Engineering an antibody Fv against a CRM domain-containing protein

An arginine near the end of a helix, flanked in sequence by two acidic residues, marked the site on the target, a CRM domain-containing protein from an Opitutae bacterium. All structures and outcomes described here were predicted by a structural model, and none was verified by measurement.

Target sequence: MIPSTGKERRTLKSMAKVRTVDIKIGKKGLTENAIKEIKIVLERDKMIKVAFSQEKIKRAELVKTLEDSLNSTLIELVGKTATFVI

Starting Fv: VH: QVQLQQSRAELARPGASVKMSCKASGYNFMVYAIQWVKQRPGQALEWIGYINTYTGYTKNNQKFKDKATLTADKSSSTAYMQLSSLTSDDSAVYYCARLGPRDEYWGQGTTLTVSS VL: DIVLTQSPAILSVTPGDSVSLSCRASQSVFYFLHWYQQRSHESPRLLITYASKLASGIPSRFSGNGSGTDFTLNINSVETEDFGMYFCQQFGTTVLTFGGGTKLEIK

A model of the two together, with the target as the first chain:
Amino acid sequence: MIPSTGKERRTLKSMAKVRTVDIKIGKKGLTENAIKEIKIVLERDKMIKVAFSQEKIKRAELVKTLEDSLNSTLIELVGKTATFVI
Amino acid sequence: QVQLQQSRAELARPGASVKMSCKASGYNFMVYAIQWVKQRPGQALEWIGYINTYTGYTKNNQKFKDKATLTADKSSSTAYMQLSSLTSDDSAVYYCARLGPRDEYWGQGTTLTVSS
Amino acid sequence: DIVLTQSPAILSVTPGDSVSLSCRASQSVFYFLHWYQQRSHESPRLLITYASKLASGIPSRFSGNGSGTDFTLNINSVETEDFGMYFCQQFGTTVLTFGGGTKLEIK
């Protein structure tokens, strides 16, 4: 879940940089089906890259929701794209 | 260009084991899991399992838990599947694949023939 | 495991016919379903993603619809290159399953 070393965090960030976006969160936000899709990817890959269409304040809220509800850790946020790990 | 290159066809005797390979290129091997799929002649595709190539975590179809062992070597960007205690039912084409949410890449398949 | 039941098992048609292939799931997979084509001695080829989205490079005569448990692949005006096997595959969980397939053959 949480990277245990600085080296592990750097490795995860390098993987995040080359990973393509897995899911785009549209104006309906984090629907039940979007969360289900995110869980599937996280279980398999232990990492997911999510693109948001929402503005900064709402985007920050959704990022927090993904960390909390999925017990995941944000490792990279670039523009409207965030990468989470478990 | 993402490519999954599988090892050559195998001929084996009942009771033996074989280990086949799936070499990835054109992407960072650690970023995506590798799936394995079985297809007997004229039959449907059957999911064997996947391996997380960064952590080594595996999840197998229960049917194959004692049959197939999945491993990966990060340094060579290669995933492996070992099949044990072979029987004629194991004669099939075996595919490796990278199956993402919106795209997919398949190896060309490795044919295993198990005969006396 | 989620069982996918495809029907019919064999569909015999003449080029130019329009056909529909059915895939029914034993429990809801929402729209997490792909359709594949497989010609003899080839790896599967992705046709439709997420029940209805046409995959890259696939002719527009292919389309898909459905959600939940009932899914349909449509082929408008079958061409000779379309004969072969068609499989559905669900990814509603990390345990993947495939349908038994429909063989599309020339009448």

Residues are numbered sequentially along each chain. Binder residues are labelled VH or VL, and all others belong to the target. At the start, that arginine, R44, lay against VH A33 and VH Y50. VH also reached the stretch from T11 to D22, while VL faced the helix from N33 to E43. Each step was made on the parent sequence, the best design up to that point.

1. With VH M30F and VH L99G introduced, the predicted verdict for binding was severe impairment. In the parent, VH M30 had rested on M15, and the backbone of VH L99 had hydrogen-bonded to R44. The variant could not be placed reliably on the target. Glycine may have loosened CDR-H3, or phenylalanine may have fitted poorly beside M15.

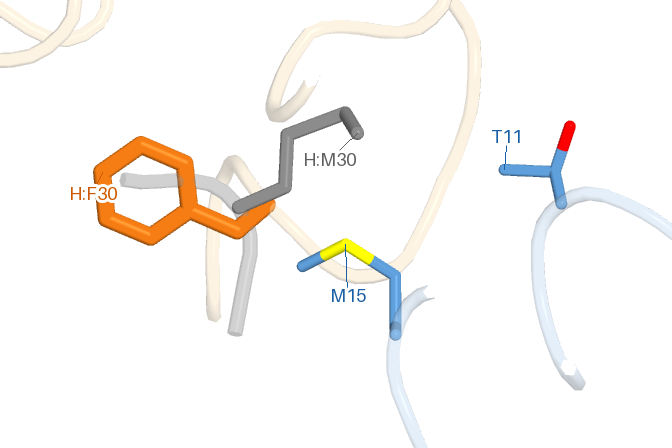
VH M30F near target T11 and M15, with the old side chain gray, the new one orange and target residues blue. Each close-up shows one of several predicted models, with close polar atoms joined by dashes; the text goes by what most predictions agree on, which may be fewer bonds.

2. Our model estimated that VH A33E with VH Y57F greatly diminished binding. VH A33 had touched R44 and bonded through its backbone to D45, while VH Y57 had leaned on K46. No dependable binding arrangement emerged for the variant. A glutamate so near D45 could have brought both crowding and charge repulsion, although the two replacements were not tested apart.

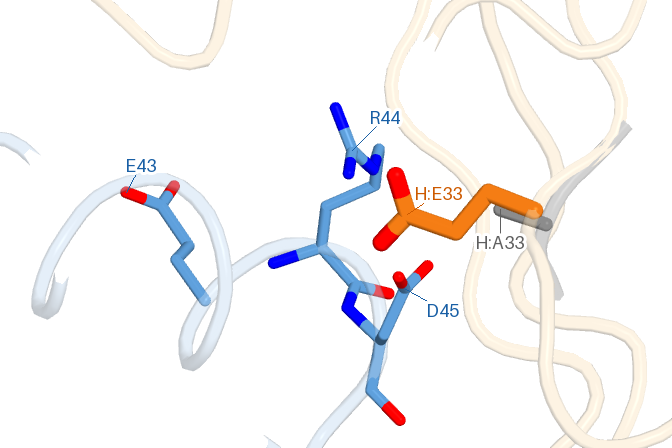
VH A33E laid onto the parent's pose, beside target E43, R44 and D45.

3. In this model, VH Y50V with VL F32L appeared to leave the Fv far worse at binding. Valine scarcely reached R44, against which the tyrosine had lain. Leucine kept the contact with E37 but lost those the phenylalanine had made with K36 and I40. Both replacements traded a broad ring for a smaller side chain, probably leaving too little of the helix covered.

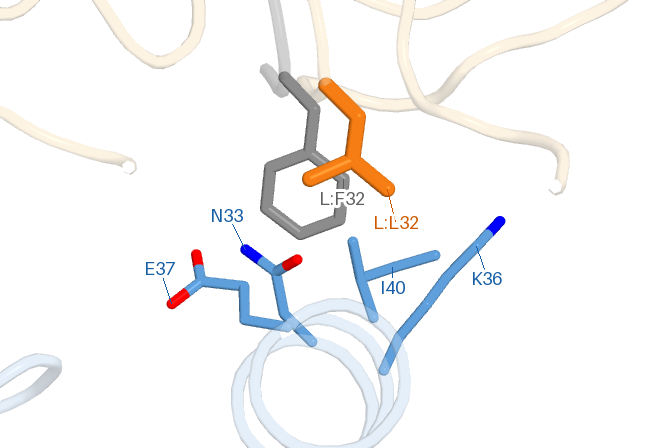
VL F32L with target N33, K36, E37 and I40.

4. Relative to the parent sequence, VH K59Y with VL G92H made the predicted interaction much weaker. The salt bridge from VH K59 to E43 disappeared, and tyrosine found no lasting contact instead. Histidine only grazed K36 and I40, where glycine had grazed I40, and nearby VL F32 exchanged its contact with I40 for one with N33. Both the lost charge pair and the lost hydrophobic contact were plausible costs.

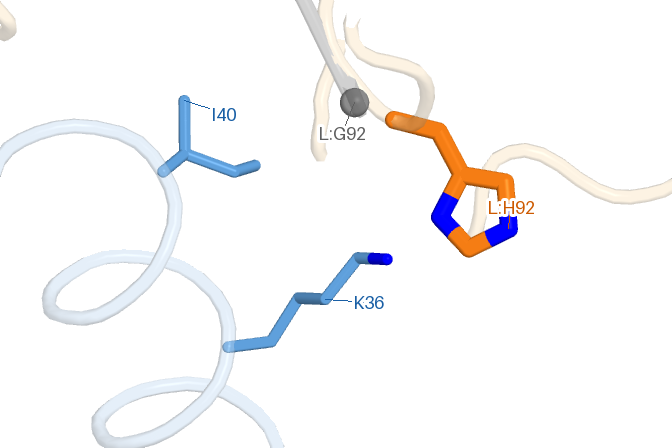
VL G92H with target K36 and I40.

5. Carrying VH P101T and VL Y31R, the modelled complex appeared more stable than the parent. Proline had simply rested against D22, whereas threonine hydrogen-bonded to its backbone. The VL tyrosine had only brushed N33 and E37, and the arginine made no consistent contact. The new bond, which a proline side chain cannot form, was the likelier explanation, though it was not isolated. Both replacements were carried forward.

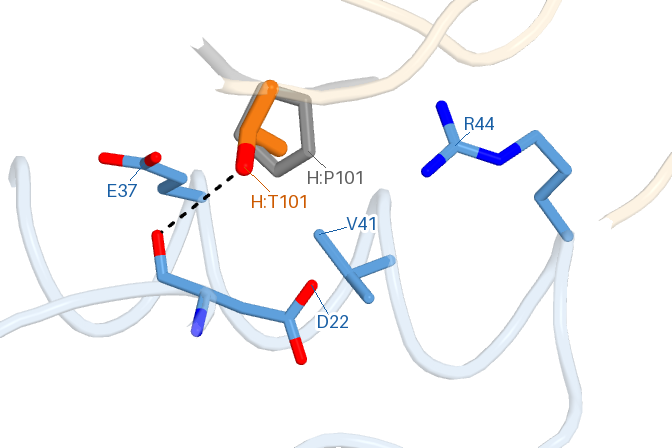
VH P101T among target D22, E37, V41 and R44.

6. Per the model, VH A33S with VH Y57E probably raised affinity. Serine kept alanine's packing against R44 and hydrogen-bonded to the R44 backbone and to D45, its hydroxyl adding little bulk. Glutamate turned the tyrosine's contact with K46 into a salt bridge. Each suited this polar stretch, so either or both could have helped. The pair joined the parent sequence.

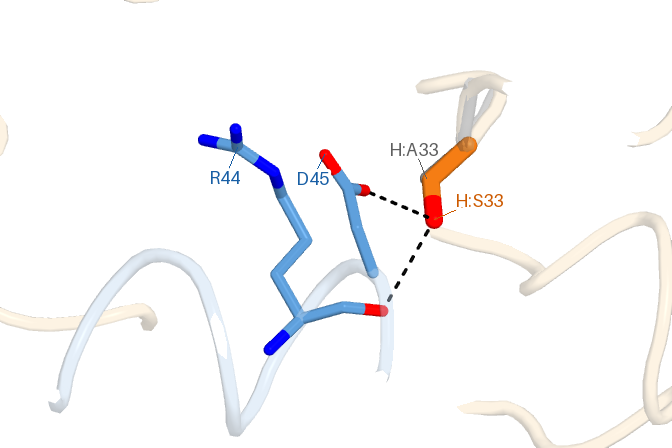
VH A33S beside target R44 and D45.

7. When VH M30H and VH L99Y were introduced, the computed verdict was a large loss of binding. Histidine still lay against M15, as methionine had, and tyrosine pressed on R44, which leucine only skimmed in this parent. The contacts did not explain the loss, and the parent was retained.

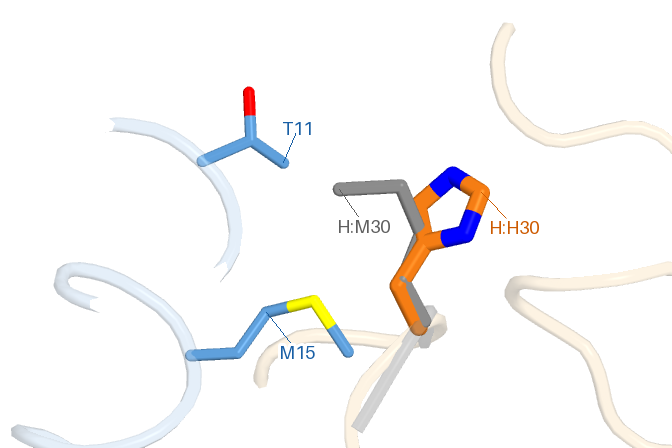
VH M30H near target T11 and M15.

8. Our model estimated that VH S33T with VL F30M left binding essentially unchanged. Threonine kept the R44 packing and the side-chain bond to D45, but lost serine's backbone-mediated bonds to both. Methionine spread across E32, N33 and K36, where phenylalanine had met K36 alone. Either both replacements were tolerated or their effects cancelled. Neither was kept.

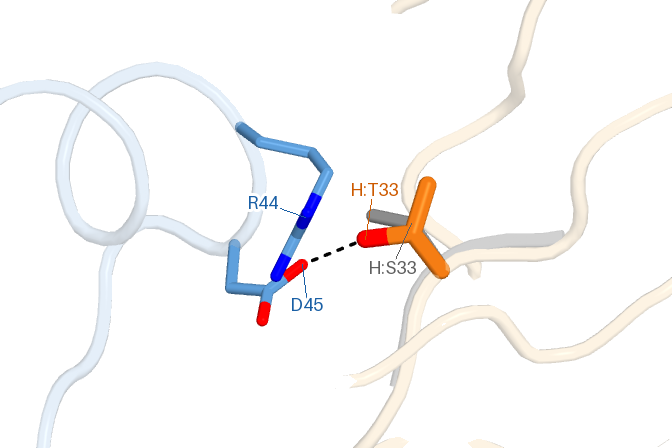
VH S33T beside target R44 and D45.

9. In this model, VL F32M with VL Y50L seemed to leave the Fv no better or worse at binding. Methionine held the phenylalanine's contacts with E37 and I40 and added K36, a reach that leucine had lacked in step 3. VL L50 stayed against E37 without the tyrosine's hydrogen bond. Perhaps in compensation, the VH L99 backbone bonded to R44 and VH T101 met E37. The parent stayed as it was.

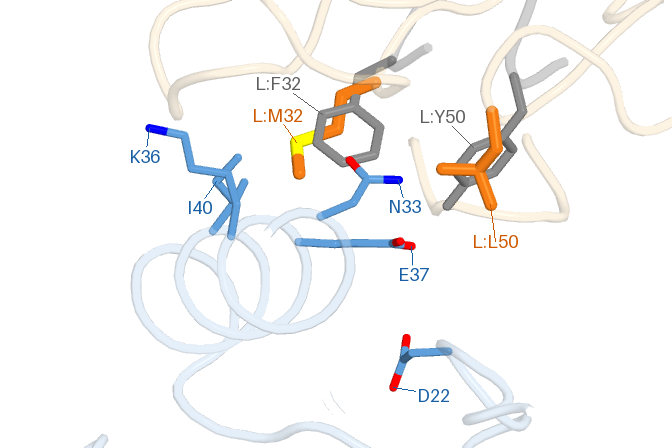
VL F32M and VL Y50L with target D22, N33, K36, E37 and I40.

10. Compared with the parent sequence, VH M30K with VH Y32Q made the modelled interaction far weaker. VH Y32 had laid its ring against R19 and hydrogen-bonded to both the backbone and side chain of T20; glutamine made only glancing contact there and with D45. Lysine likewise lost methionine's hold on M15. A new contact between VH N28 and V18 apparently did not make up the difference.

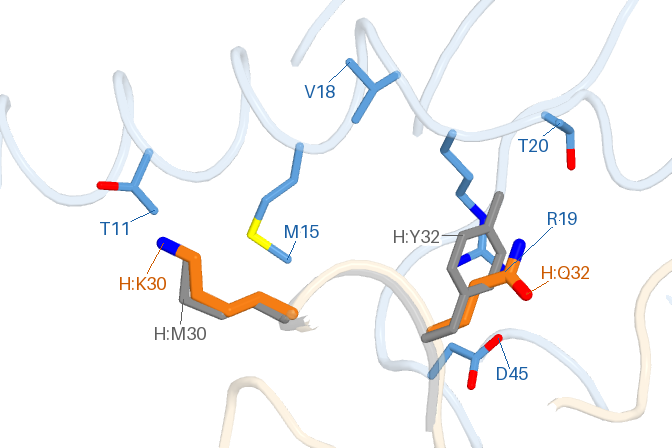
VH Y32Q and VH M30K with target T11, M15, V18, R19, T20 and D45.

11. With VL G92L and VL T94R, the predicted complex appeared much less stable than the parent. VL T94 had sat against I40 and E43 and hydrogen-bonded to the latter, while VL G92 had lightly touched I40. The model found no trustworthy placement for the variant. Although arginine could in principle pair with E43, two larger side chains may have overfilled the space between CDR-L3 and the helix.

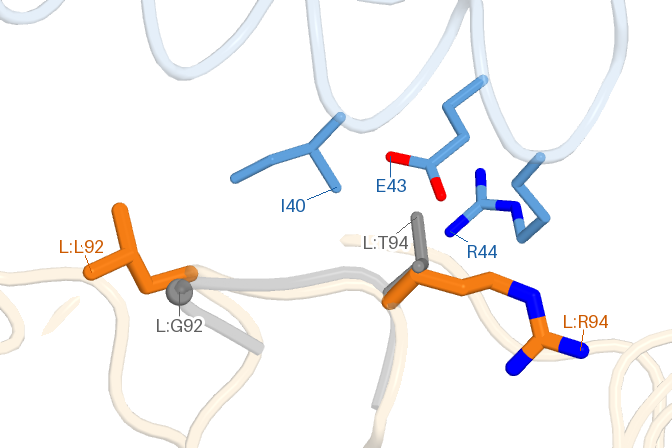
VL T94R and VL G92L laid onto the parent's pose, near target I40, E43 and R44.

12. According to the model, VH S33W with VL F91I probably lowered affinity sharply. Serine had been bonded closely to R44 and D45, whereas VL F91 had only a marginal contact with I40. The variant's position was too uncertain to assign contacts. Tryptophan probably did not fit, consistent with the acceptance of alanine, serine and threonine here and the decline that accompanied glutamate.

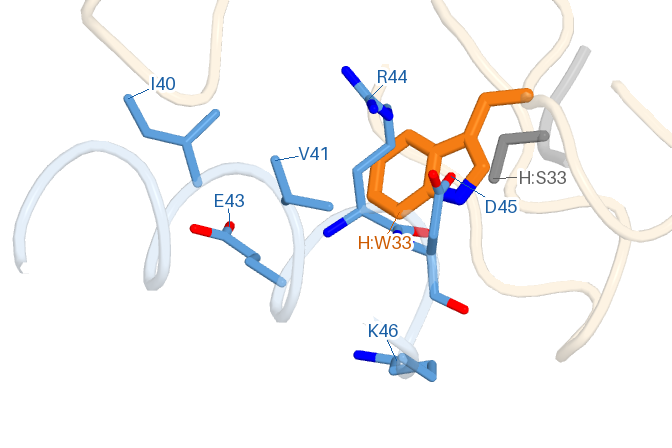
VH S33W laid onto the parent's pose, among target I40, V41, E43, R44, D45 and K46.

13. Once VH E104I and VL L96Y were introduced, the predicted verdict for binding was improvement. Neither old residue had touched the target consistently; isoleucine did not either, and tyrosine just reached R44. Elsewhere, VH L99 settled against R44, VL F30 met N33, and VH T101 moved its hydrogen bond from the backbone of D22 to the side chain. VL Y50 and VL T94 lost their bonds to E37 and E43, respectively. The benefit may therefore have been indirect, arising from small loop adjustments. Both replacements entered the parent sequence.

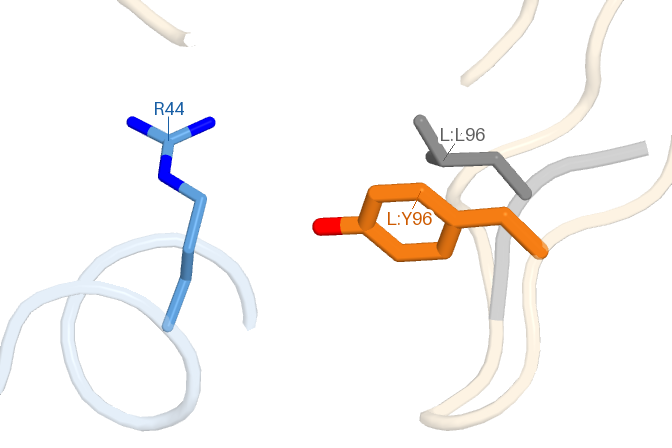
VL L96Y near target R44.

14. Our model estimated that VH G100T with VL F30I strongly reduced binding. Threonine, like glycine, hardly touched R44, and isoleucine added K36 to the existing N33 contact. VH D103 gained a hydrogen bond to T20, and the VL bonds to E37 and E43 returned. However, VH L99 lost its packing against R44, and VH T101 let go of D22. CDR-H3 may have needed glycine's backbone freedom to position these two neighbours.

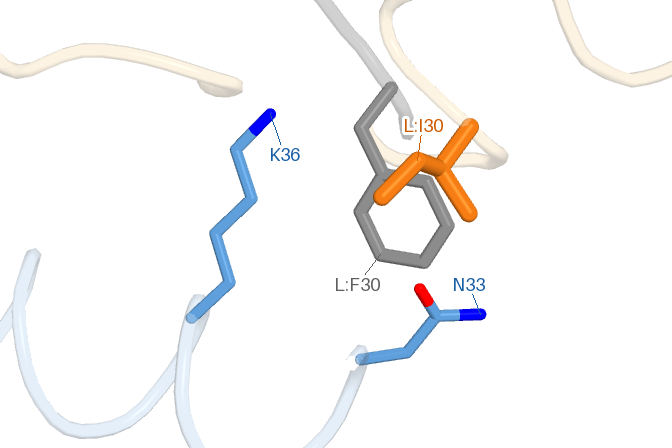
VL F30I with target N33 and K36.

15. In this model, VH E57I with VL F30K appeared to leave the Fv much poorer at binding. Isoleucine gave up the salt bridge to K46 and lay against target I2, while lysine lost phenylalanine's contact with N33. The Fv shifted on the target, parting VH N52 from the R44 backbone and VH Y54 from M1, and breaking the bond from VH T101 to D22. The missing charge pair may have contributed, as may a lysine placed near K36.

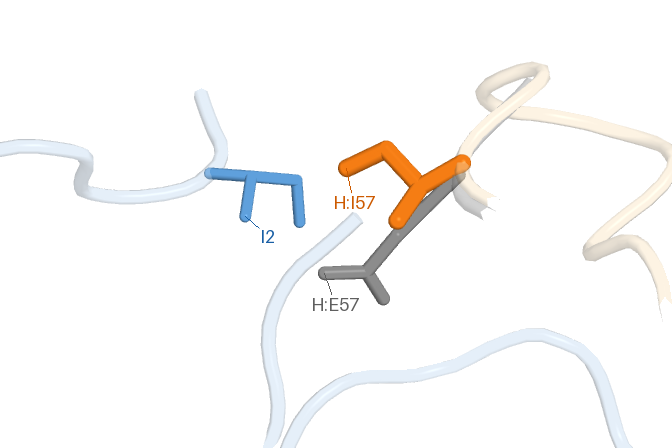
VH E57I near target I2, with the parent Fv laid onto the new pose.

The best design was the product of step 13, which was predicted to bind far better than the starting Fv. It carried A33S, Y57E, P101T and E104I in VH, and Y31R and L96Y in VL.

Final Fv: VH: QVQLQQSRAELARPGASVKMSCKASGYNFMVYSIQWVKQRPGQALEWIGYINTYTGETKNNQKFKDKATLTADKSSSTAYMQLSSLTSDDSAVYYCARLGTRDIYWGQGTTLTVSS VL: DIVLTQSPAILSVTPGDSVSLSCRASQSVFRFLHWYQQRSHESPRLLITYASKLASGIPSRFSGNGSGTDFTLNINSVETEDFGMYFCQQFGTTVYTFGGGTKLEIK

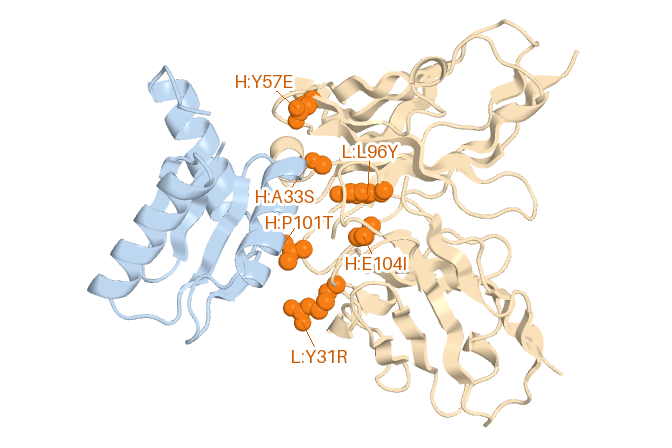
The whole final complex, with the target pale blue, the Fv pale orange and side chains that differ from the start as orange spheres.

The predictions favored a binder that surrounded R44 and matched the charges nearby. A small hydroxyl-bearing residue at VH 33 bonded to D45, VH Y50 and VH L99 lay against the arginine, and VH N52 held the backbone of R44 and D45. On either side, basic VH K59 paired with E43 and acidic VH E57 with K46.

Farther out, the model favored methionine at VH 30 against M15, tyrosine at VH 32 against R19 and T20, and a small hydrogen-bonding residue at VH 101 facing D22. VH V31 and VH Y54 also covered M15 but were never varied. In VL, position 32 was suited by a hydrophobic side chain able to span K36, E37 and I40, either phenylalanine or methionine. The VL hydrogen bonds to E37 and E43 appeared dispensable.

The predictions argued against bulk or negative charge at VH 33, large residues at VL 92 and 94, loss of the rings at VH 32 and 50, removal of either salt bridge, and disturbance of VH L99 and VH G100. Because replacements were always made in pairs, each of these single-position preferences remained an inference.